# Substitutions in a minibinder against RlpA

The target was the probable endolytic peptidoglycan transglycosylase RlpA from Sphingobacteriaceae.

Target sequence: MKYFLLLSFCLVFTQVKAQRSGPSNDPDNIEKTVLATYYHRKFEGRRTSSGVKYRAKQLTAAHRTLPMGTLITVTNPDNGKSVIVKVNDRGPFSKKLAIDLSESAAKQIGIYHKGIASVNLNYTLE

Starting binder sequence: ELEFKEIELEFKDITSKNPKKIEKVKKVLKKFVEKFEEELPNSIVVLRPFGDDYFTLTFLIDKKEKKLFDKYIKELYKELEKVLE

Co-folded model of the target and the binder:
């Protein structure tokens, strides 16, 4: 078993003032604010729960319960940037975190270099 | 103040020979995460499974909870040794 010791810093989460453009009346359309992290690049090529391999350059996510293939629009409320990711993995298994993003997704919305970030999720259940 | 640690668990031989051991490992890991989150409320643990034979536990450990973390990580290793013997 290996330990990777990194110096941890206090995470300062910018307070998210969620401004909704009005919720959908569609009961299958879900919008919520959650904490996210992203995959370390060392996971490149590891097999995900869906059976496909994790690819840092693809726009994918892990979620504990959403069906594989679910498309999620992920928005960084601090800068307004969004990305659409496809659920292809289970996890993160953590009480406090709801989603793991691929490296490219985290970069596109500007949360790369943060350990944990608050994001808005929007998706439709089928 | 948070300290980062990470554990990698790779069970390549177990997957090919003892699938019941993999299920026991998963139960041990799930139980550990639940206990960690209950007892270390200012720290974070993230379990990431990759297939059936590779797992990571990523920790952000509150300095005030470090001694309790050290105790529980030792208990985790003991439980894993039992199921892998």
């Amino acid at each position: 078993m290996k330990y990777f010791l990194l110096l941890s810093f206090c995470l300062v989460f910018t307070q998210v003032k969620a401004q909704r453009s009005g919720p959908s009346n569609d009961p299958d359309n879900i919008e919520k604010t959650v904490l996210a992290t992203y995959y370390h690049r060392k996971f490149e090529g590891r097999r995900t729960s869906s059976g496909v391999k994790y690819r840092a350059k693809q726009l994918t996510a892990a979620h504990r319960t959403l069906p594989m293939g679910t498309l999620i629009t992920v928005t960084n409320p601090d800068n307004g940037k969004s990305v659409i990711v496809k659920v292809n993995d289970r996890g993160p298994f953590s009480k406090k975190l709801a989603i793991d993003l691929s490296e490219s997704a985290a970069k596109q919305i500007g949360i790369y270099h943060k350990g944990i970030a608050s994001v808005n999720l929007n998706y439709t259940l089928e | 103040e948070l300290e980062f640690k990470e554990i990698e668990l790779e069970f390549k031989d177990i997957t090919s020979k003892n699938p019941k051991k993999i299920e026991k490992v998963k139960k041990v890991l799930k139980k550990f995460v639940e206990k960690f989150e209950e007892e270390l409320p200012n720290s974070i643990v993230v379990l990431r499974p990759f297939g059936d034979d590779y797992f990571t536990l990523t920790f952000l450990i509150d300095k005030k909870e470090k001694k309790l973390f050290d105790k529980y990580i030792k208990e985790l290793y003991k439980e894993l040794e039992k199921v892998l013997e």

All structures and outcomes here came from a prediction model, and nothing was measured in the lab.

## Helix 1 and the face of the sheet

Round 1 tested F32→Y in the binder's helix 1, and by the model the result was more likely to bind than the starting design. Neither the phenylalanine nor the tyrosine kept up a contact with the target. The added hydroxyl may have acted within the binder's own fold, but the contacts did not explain the gain. This variant became the reference, the best design so far and the basis for further substitutions.

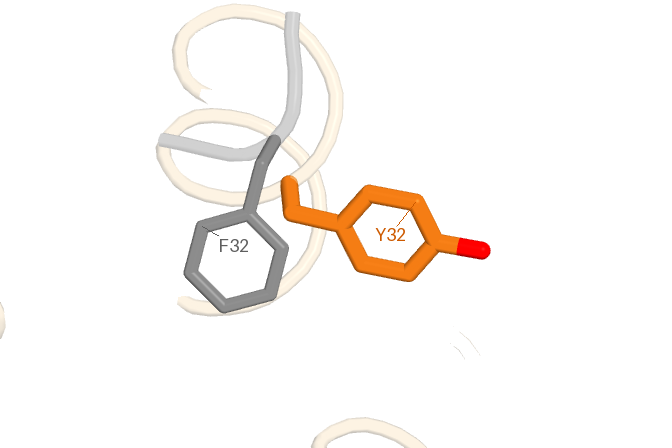
Binder F32→Y, with the old side chain in gray and the new one in orange; target residues, otherwise blue, were too distant to be drawn. Only one of the repeated predictions is pictured each time, with dashes for its possible hydrogen bonds; the text follows the consensus of the predictions, so the two can differ.

In round 2, E37→K made binding far less likely in the model. In the reference, this helix 1 glutamate lay against target K95 and accepted a hydrogen bond from its backbone. A lysine side chain cannot accept that bond, and it would bring a positive charge close to another lysine. Either could have mattered, but the variant had no reliable placement on the target to inspect. E37 stayed.

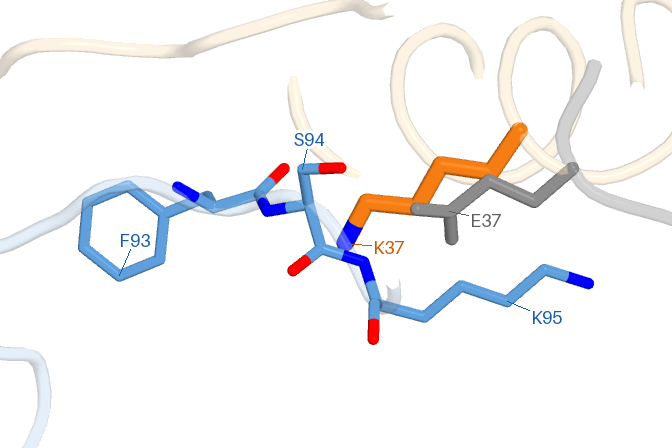
Binder E37→K with target F93, S94 and K95.

Round 3 introduced Y54→W on strand 3, and the model judged the design much less likely to bind. The binder's tyrosine had rested against target F43 and R46, an aromatic ring and a flat cationic group that both suit an aromatic partner. Tryptophan offers similar chemistry, so its extra bulk or missing hydroxyl was the likelier problem, although the predicted complex was too uncertain to show this. The tyrosine was kept.

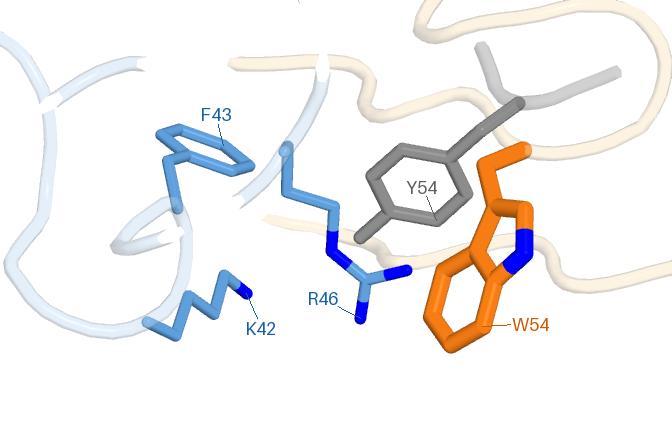
Binder Y54→W beside target K42, F43 and R46.

With E37→I in round 4, the binder was predicted to be less likely to bind than the reference. Isoleucine still touched target K95 but could not hydrogen-bond to its backbone. Elsewhere, binder S43 lost its backbone hydrogen bond to target K96, and binder L47 no longer packed against target F93. The substitution appeared to loosen the fit along this whole stretch of target loop, and it was dropped.

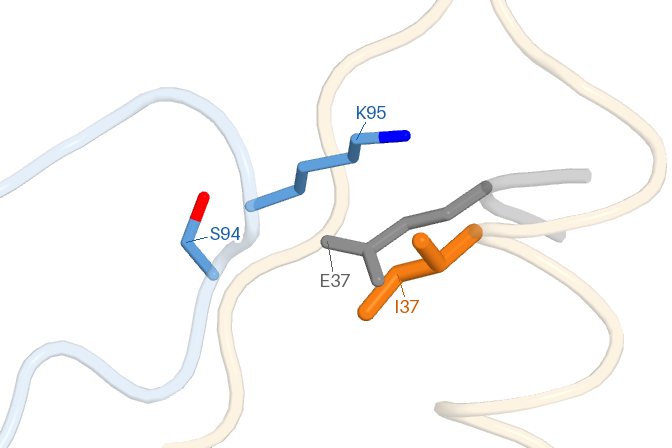
Binder E37→I with target S94 and K95.

Round 5 combined E8→D + R48→F, which left the design far less likely to bind, by the model. In the reference, binder E8 on strand 1 formed a salt bridge with target K42, while binder R48 on strand 2 lay against target F43 and paired with target D100. Aspartate keeps the charge with a shorter reach, and phenylalanine cannot form a salt bridge at all. The model found no dependable pose, and the loss could not be assigned to either substitution alone. Neither was retained.

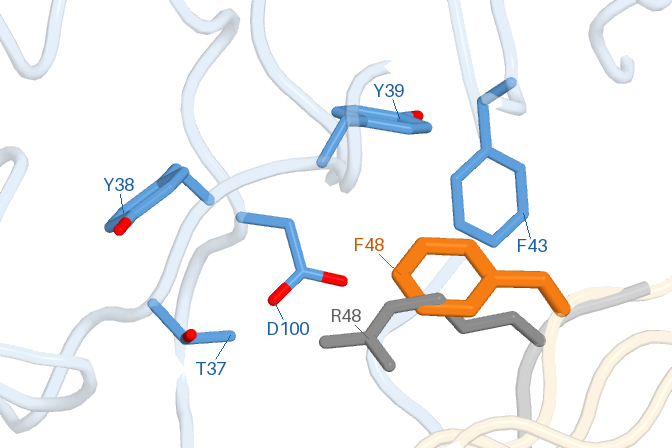
Binder R48→F among target T37, Y38, Y39, F43 and D100.

E8→Q + F50→W followed in round 6, and the modelled chance of binding fell sharply. Glutamine removed the charge that binder E8 had offered to target K42. Tryptophan enlarged binder F50, which had nestled against target Y39, F43 and R46, where there may have been little spare room. With both changed together and no trustworthy structure, the two explanations could not be separated. The reference stood.

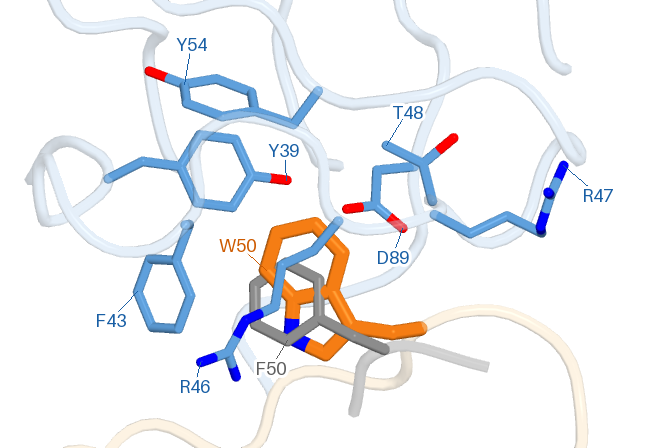
Binder F50→W with nearby target residues, including Y39, F43, R46, R47 and D89.

In round 7, E37→L gave a design that the model found much less likely to bind, and it was set aside. Like isoleucine, leucine could not replace the glutamate's hydrogen bond to the backbone of target K95. This time the binder could not be placed with confidence, so no contacts explained why leucine fared worse than its isomer. Together, the two rounds suggested that a bulky nonpolar side chain suited this spot poorly.

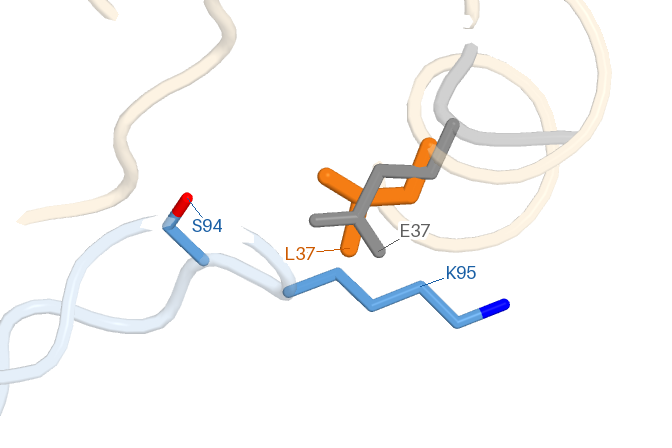
Binder E37→L, with the variant overlaid on the reference pose, near target S94 and K95.

Round 8 paired K30→L + E37→S, and the model rated this design more likely to bind. Binder K30 had made no lasting contact with the target, whereas L30 packed against target F93, giving that ring another nonpolar partner. S37 still touched target K95, without the glutamate's hydrogen bond. The binder also shifted, and its E34 gained a salt bridge with target K95.

The hydrogen bond from position 37 was therefore dispensable, at least in this combination. A small polar residue may have allowed a fit that the bulkier replacements did not, or the new leucine may have supplied the gain. Neither substitution was tested alone, and both were carried into the new reference.

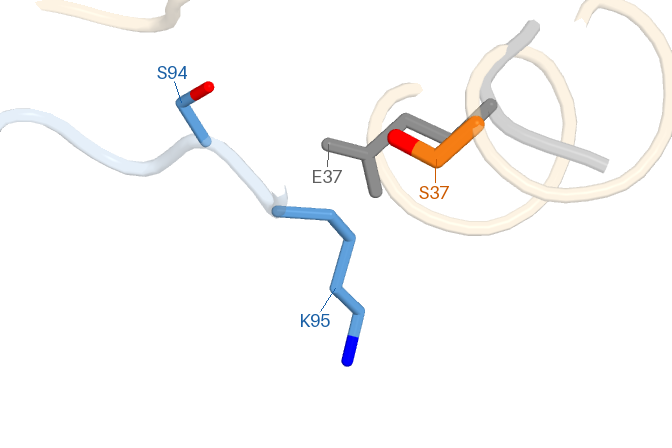
Binder E37→S next to target S94 and K95.

## Along strand 2

Round 9 tried I44→M, which left the binder about as likely to bind as the reference, by the model. In the reference pose, binder I44 touched target L97. The longer, more flexible methionine reached target K96 and I116 as well, and the pose moved. The wider contact brought no predicted benefit, perhaps because isoleucine already supplied the packing that mattered, and I44 remained.

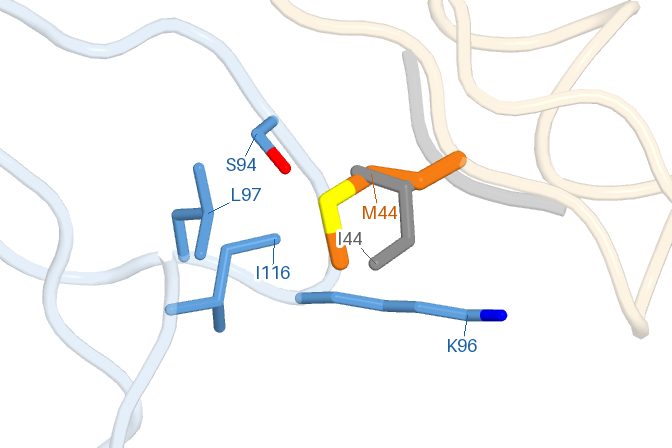
Binder I44→M with target S94, K96, L97 and I116.

P49→I, in round 10, raised the predicted likelihood of binding. Both residues packed against target F93, so the partner stayed the same while the pose shifted. Proline lacks a backbone NH and fits poorly in a regular strand, whereas β-branched isoleucine favors one. A more regular strand 2 or a closer fit to the target's ring could have accounted for the gain, although the contacts alone did not settle this. The design with I49 became the reference.

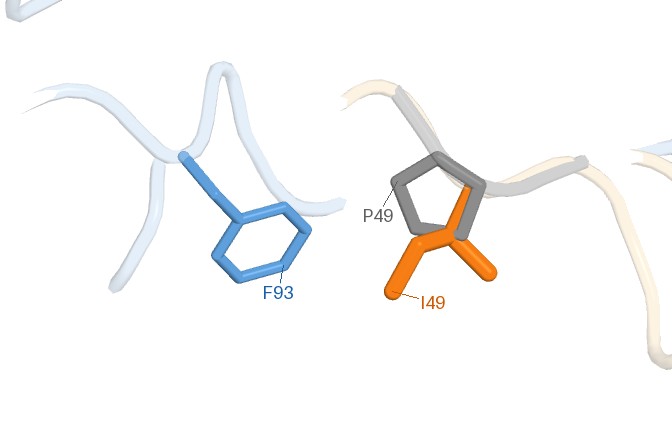
Binder P49→I beside target F93.

## The periphery and the end of strand 2

Round 11 placed I14→E in a binder loop, and the modelled likelihood of binding barely moved. Neither residue had a consistent contact with the target, which probably explained why exchanging a nonpolar side chain for a charged one mattered so little. The substitution was not adopted.

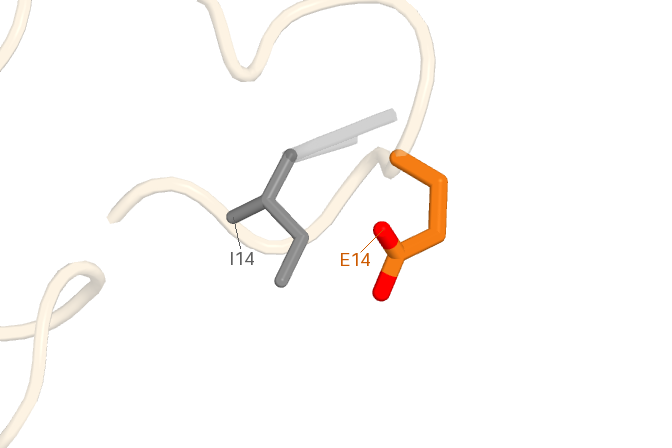
Binder I14→E, with the old binder overlaid on the new pose and no target residue near enough to draw.

After T58→M in round 12, the design was neither clearly more nor less likely to bind in the model. The pose shifted, but the longer side chain on strand 3 found no stable partner on the target, just as the threonine had found none. The reference kept T58.

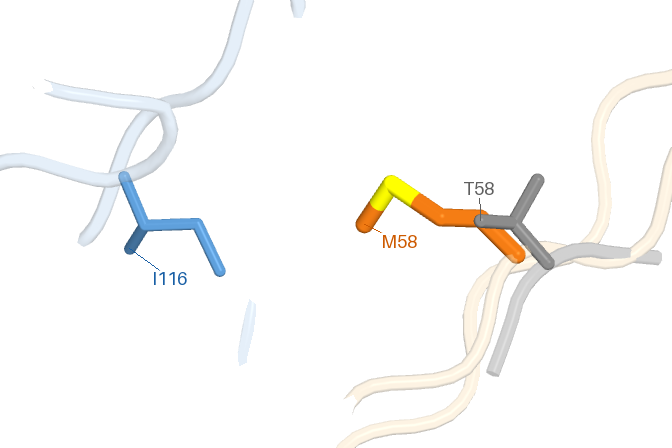
Binder T58→M with target I116.

Round 13 brought together I44→A + G51→Y, and the model made this variant far less likely to bind. Binder A44 gave up the isoleucine's packing against target L97 and only grazed target K96. In the loop after strand 2, binder Y51 kept the glycine's main-chain hydrogen bond with target R47 and added side-chain contact with it. The pose changed, breaking the salt bridge from binder E10 to target R46 and the contact from binder V46 to target S94.

Lost nonpolar bulk at position 44 was a plausible cause, given that methionine had been tolerated there. The large ring at position 51 could also have displaced the binder, however, and both substitutions were discarded.

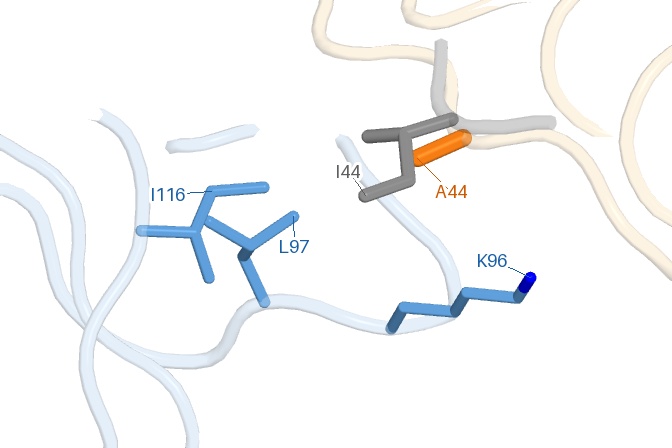
Binder I44→A near target K96, L97 and I116.

In round 14, E38→D made no appreciable difference to the predicted chance of binding. Although it directly followed position 37 in helix 1, this binder residue had no steady hold on the target as either glutamate or aspartate. Shortening it preserved the charge and removed no contact. E38 was left in place.

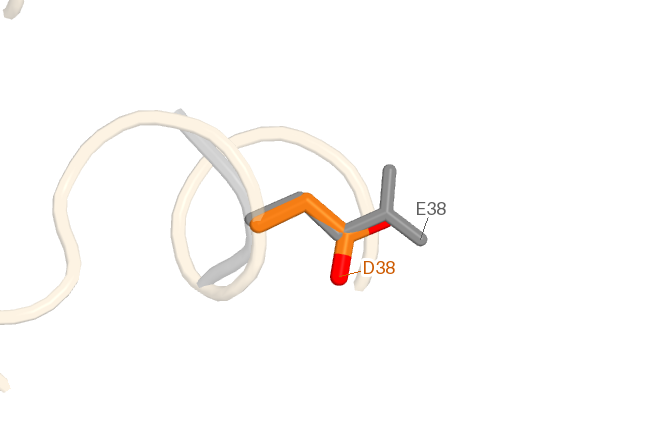
Binder E38→D, with no target residue within drawing distance.

Round 15 tested G51→V, and the model considered the design roughly as likely to bind as the reference. Valine preserved the main-chain hydrogen bond with target R47 and also leaned against that residue. Meanwhile, binder E6 and E10 lost their salt bridges to target K42 and R46 respectively, binder V46 drew away from target S94, and binder K12 came near the like charge of target R46.

The new packing may have offset these changes, or the lost contacts may have contributed little. Glycine was evidently not essential at position 51, though valine could not show whether tyrosine had been harmless in round 13. The reference retained G51.

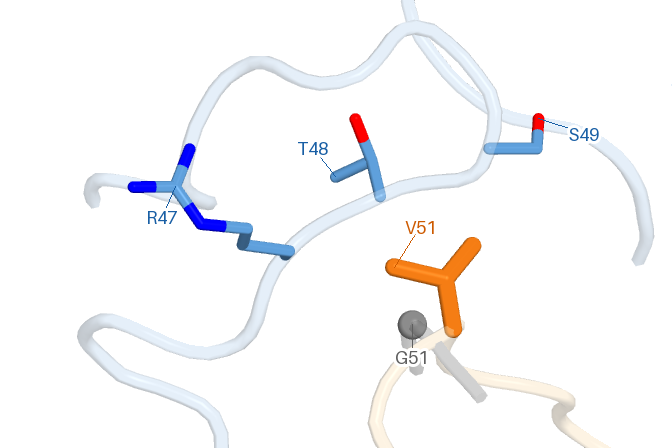
Binder G51→V, with the old binder overlaid on the new pose, beside target R47, T48 and S49.

With F50→Q in round 16, binding became much less likely, by the model. Glutamine still touched target F43 and R46 and gained a hydrogen bond to target D89, but it lost the phenylalanine's contact with target Y39. The salt bridges from binder E6 and E10 disappeared, and binder K12 approached target R46.

Those same changes among the charged residues had come with no net penalty in round 15, which pointed to the missing aromatic ring as the main cause. A polar amide was apparently a poor replacement in this aromatic patch, even with a new hydrogen bond. F50 was kept.

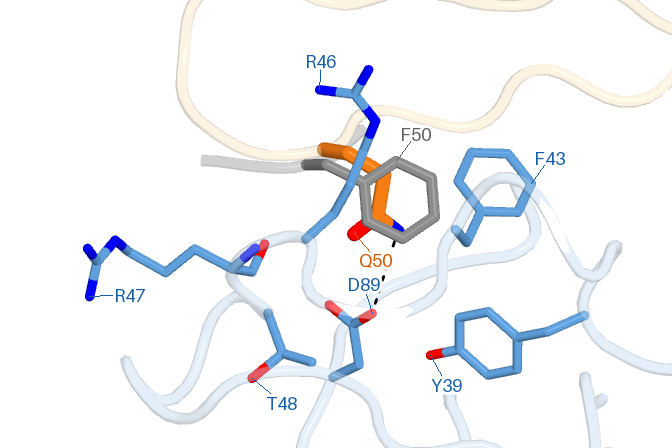
Binder F50→Q among target Y39, F43, R46, R47, T48 and D89.

## The whole interface

The best design was the reference from round 10, carrying K30→L + F32→Y + E37→S + P49→I. By the model, it was far more likely to bind than the starting design, and its interface was predicted with confidence.

Final binder sequence: ELEFKEIELEFKDITSKNPKKIEKVKKVLLKYVEKFSEELPNSIVVLRIFGDDYFTLTFLIDKKEKKLFDKYIKELYKELEKVLE

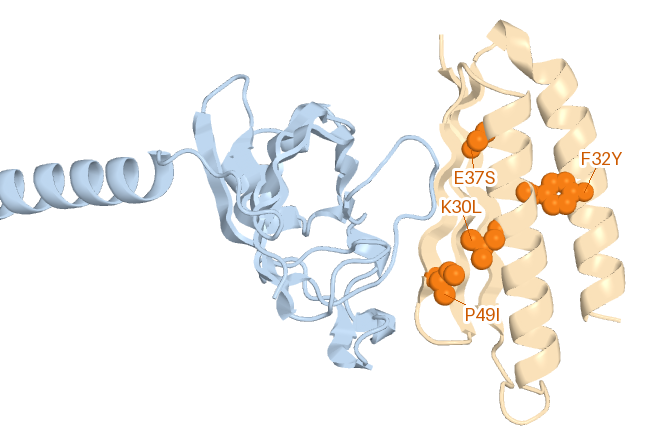
The whole final complex, with the target in pale blue, the binder in pale orange and the side chains that differ from the start as orange spheres.

The predictions favored a binder that laid strand 2 along the target loop from P92 to L97. Backbone hydrogen bonds joined binder P41 and S43 to target K96, binder V45 to target S94, and binder L47 to target F93, with another from binder G51 to target R47 beyond the strand's end. Nonpolar side chains completed this fit. Binder L30, L47 and I49 gathered around target F93, with isoleucine preferred to proline at 49, while binder V46 and either isoleucine or methionine at 44 covered target L97.

At the target's Y39, F43 and R46 patch, the model favored the existing aromatic residues, phenylalanine at binder position 50 and tyrosine at 54, with binder R48 and T56 also against target F43. Complementary charges lay around these contacts: binder R48 met target D100, and binder E6, E8, E10 and E34 met target K42, R46 and K95. The bridges from E6 and E10 could be lost without a net cost in one variant. Binder position 37 did best as serine, together with L30, and tyrosine at 32 helped without any steady target contact.

The predictions argued against lysine or bulky aliphatic residues at binder position 37, tryptophan at 54 and glutamine at 50. They also disfavored E8→D + R48→F, E8→Q + F50→W and I44→A + G51→Y, each known only as a pair. The substitutions tried at binder positions 14, 38 and 58 offered no predicted advantage, nor did the added contacts of M44 or V51.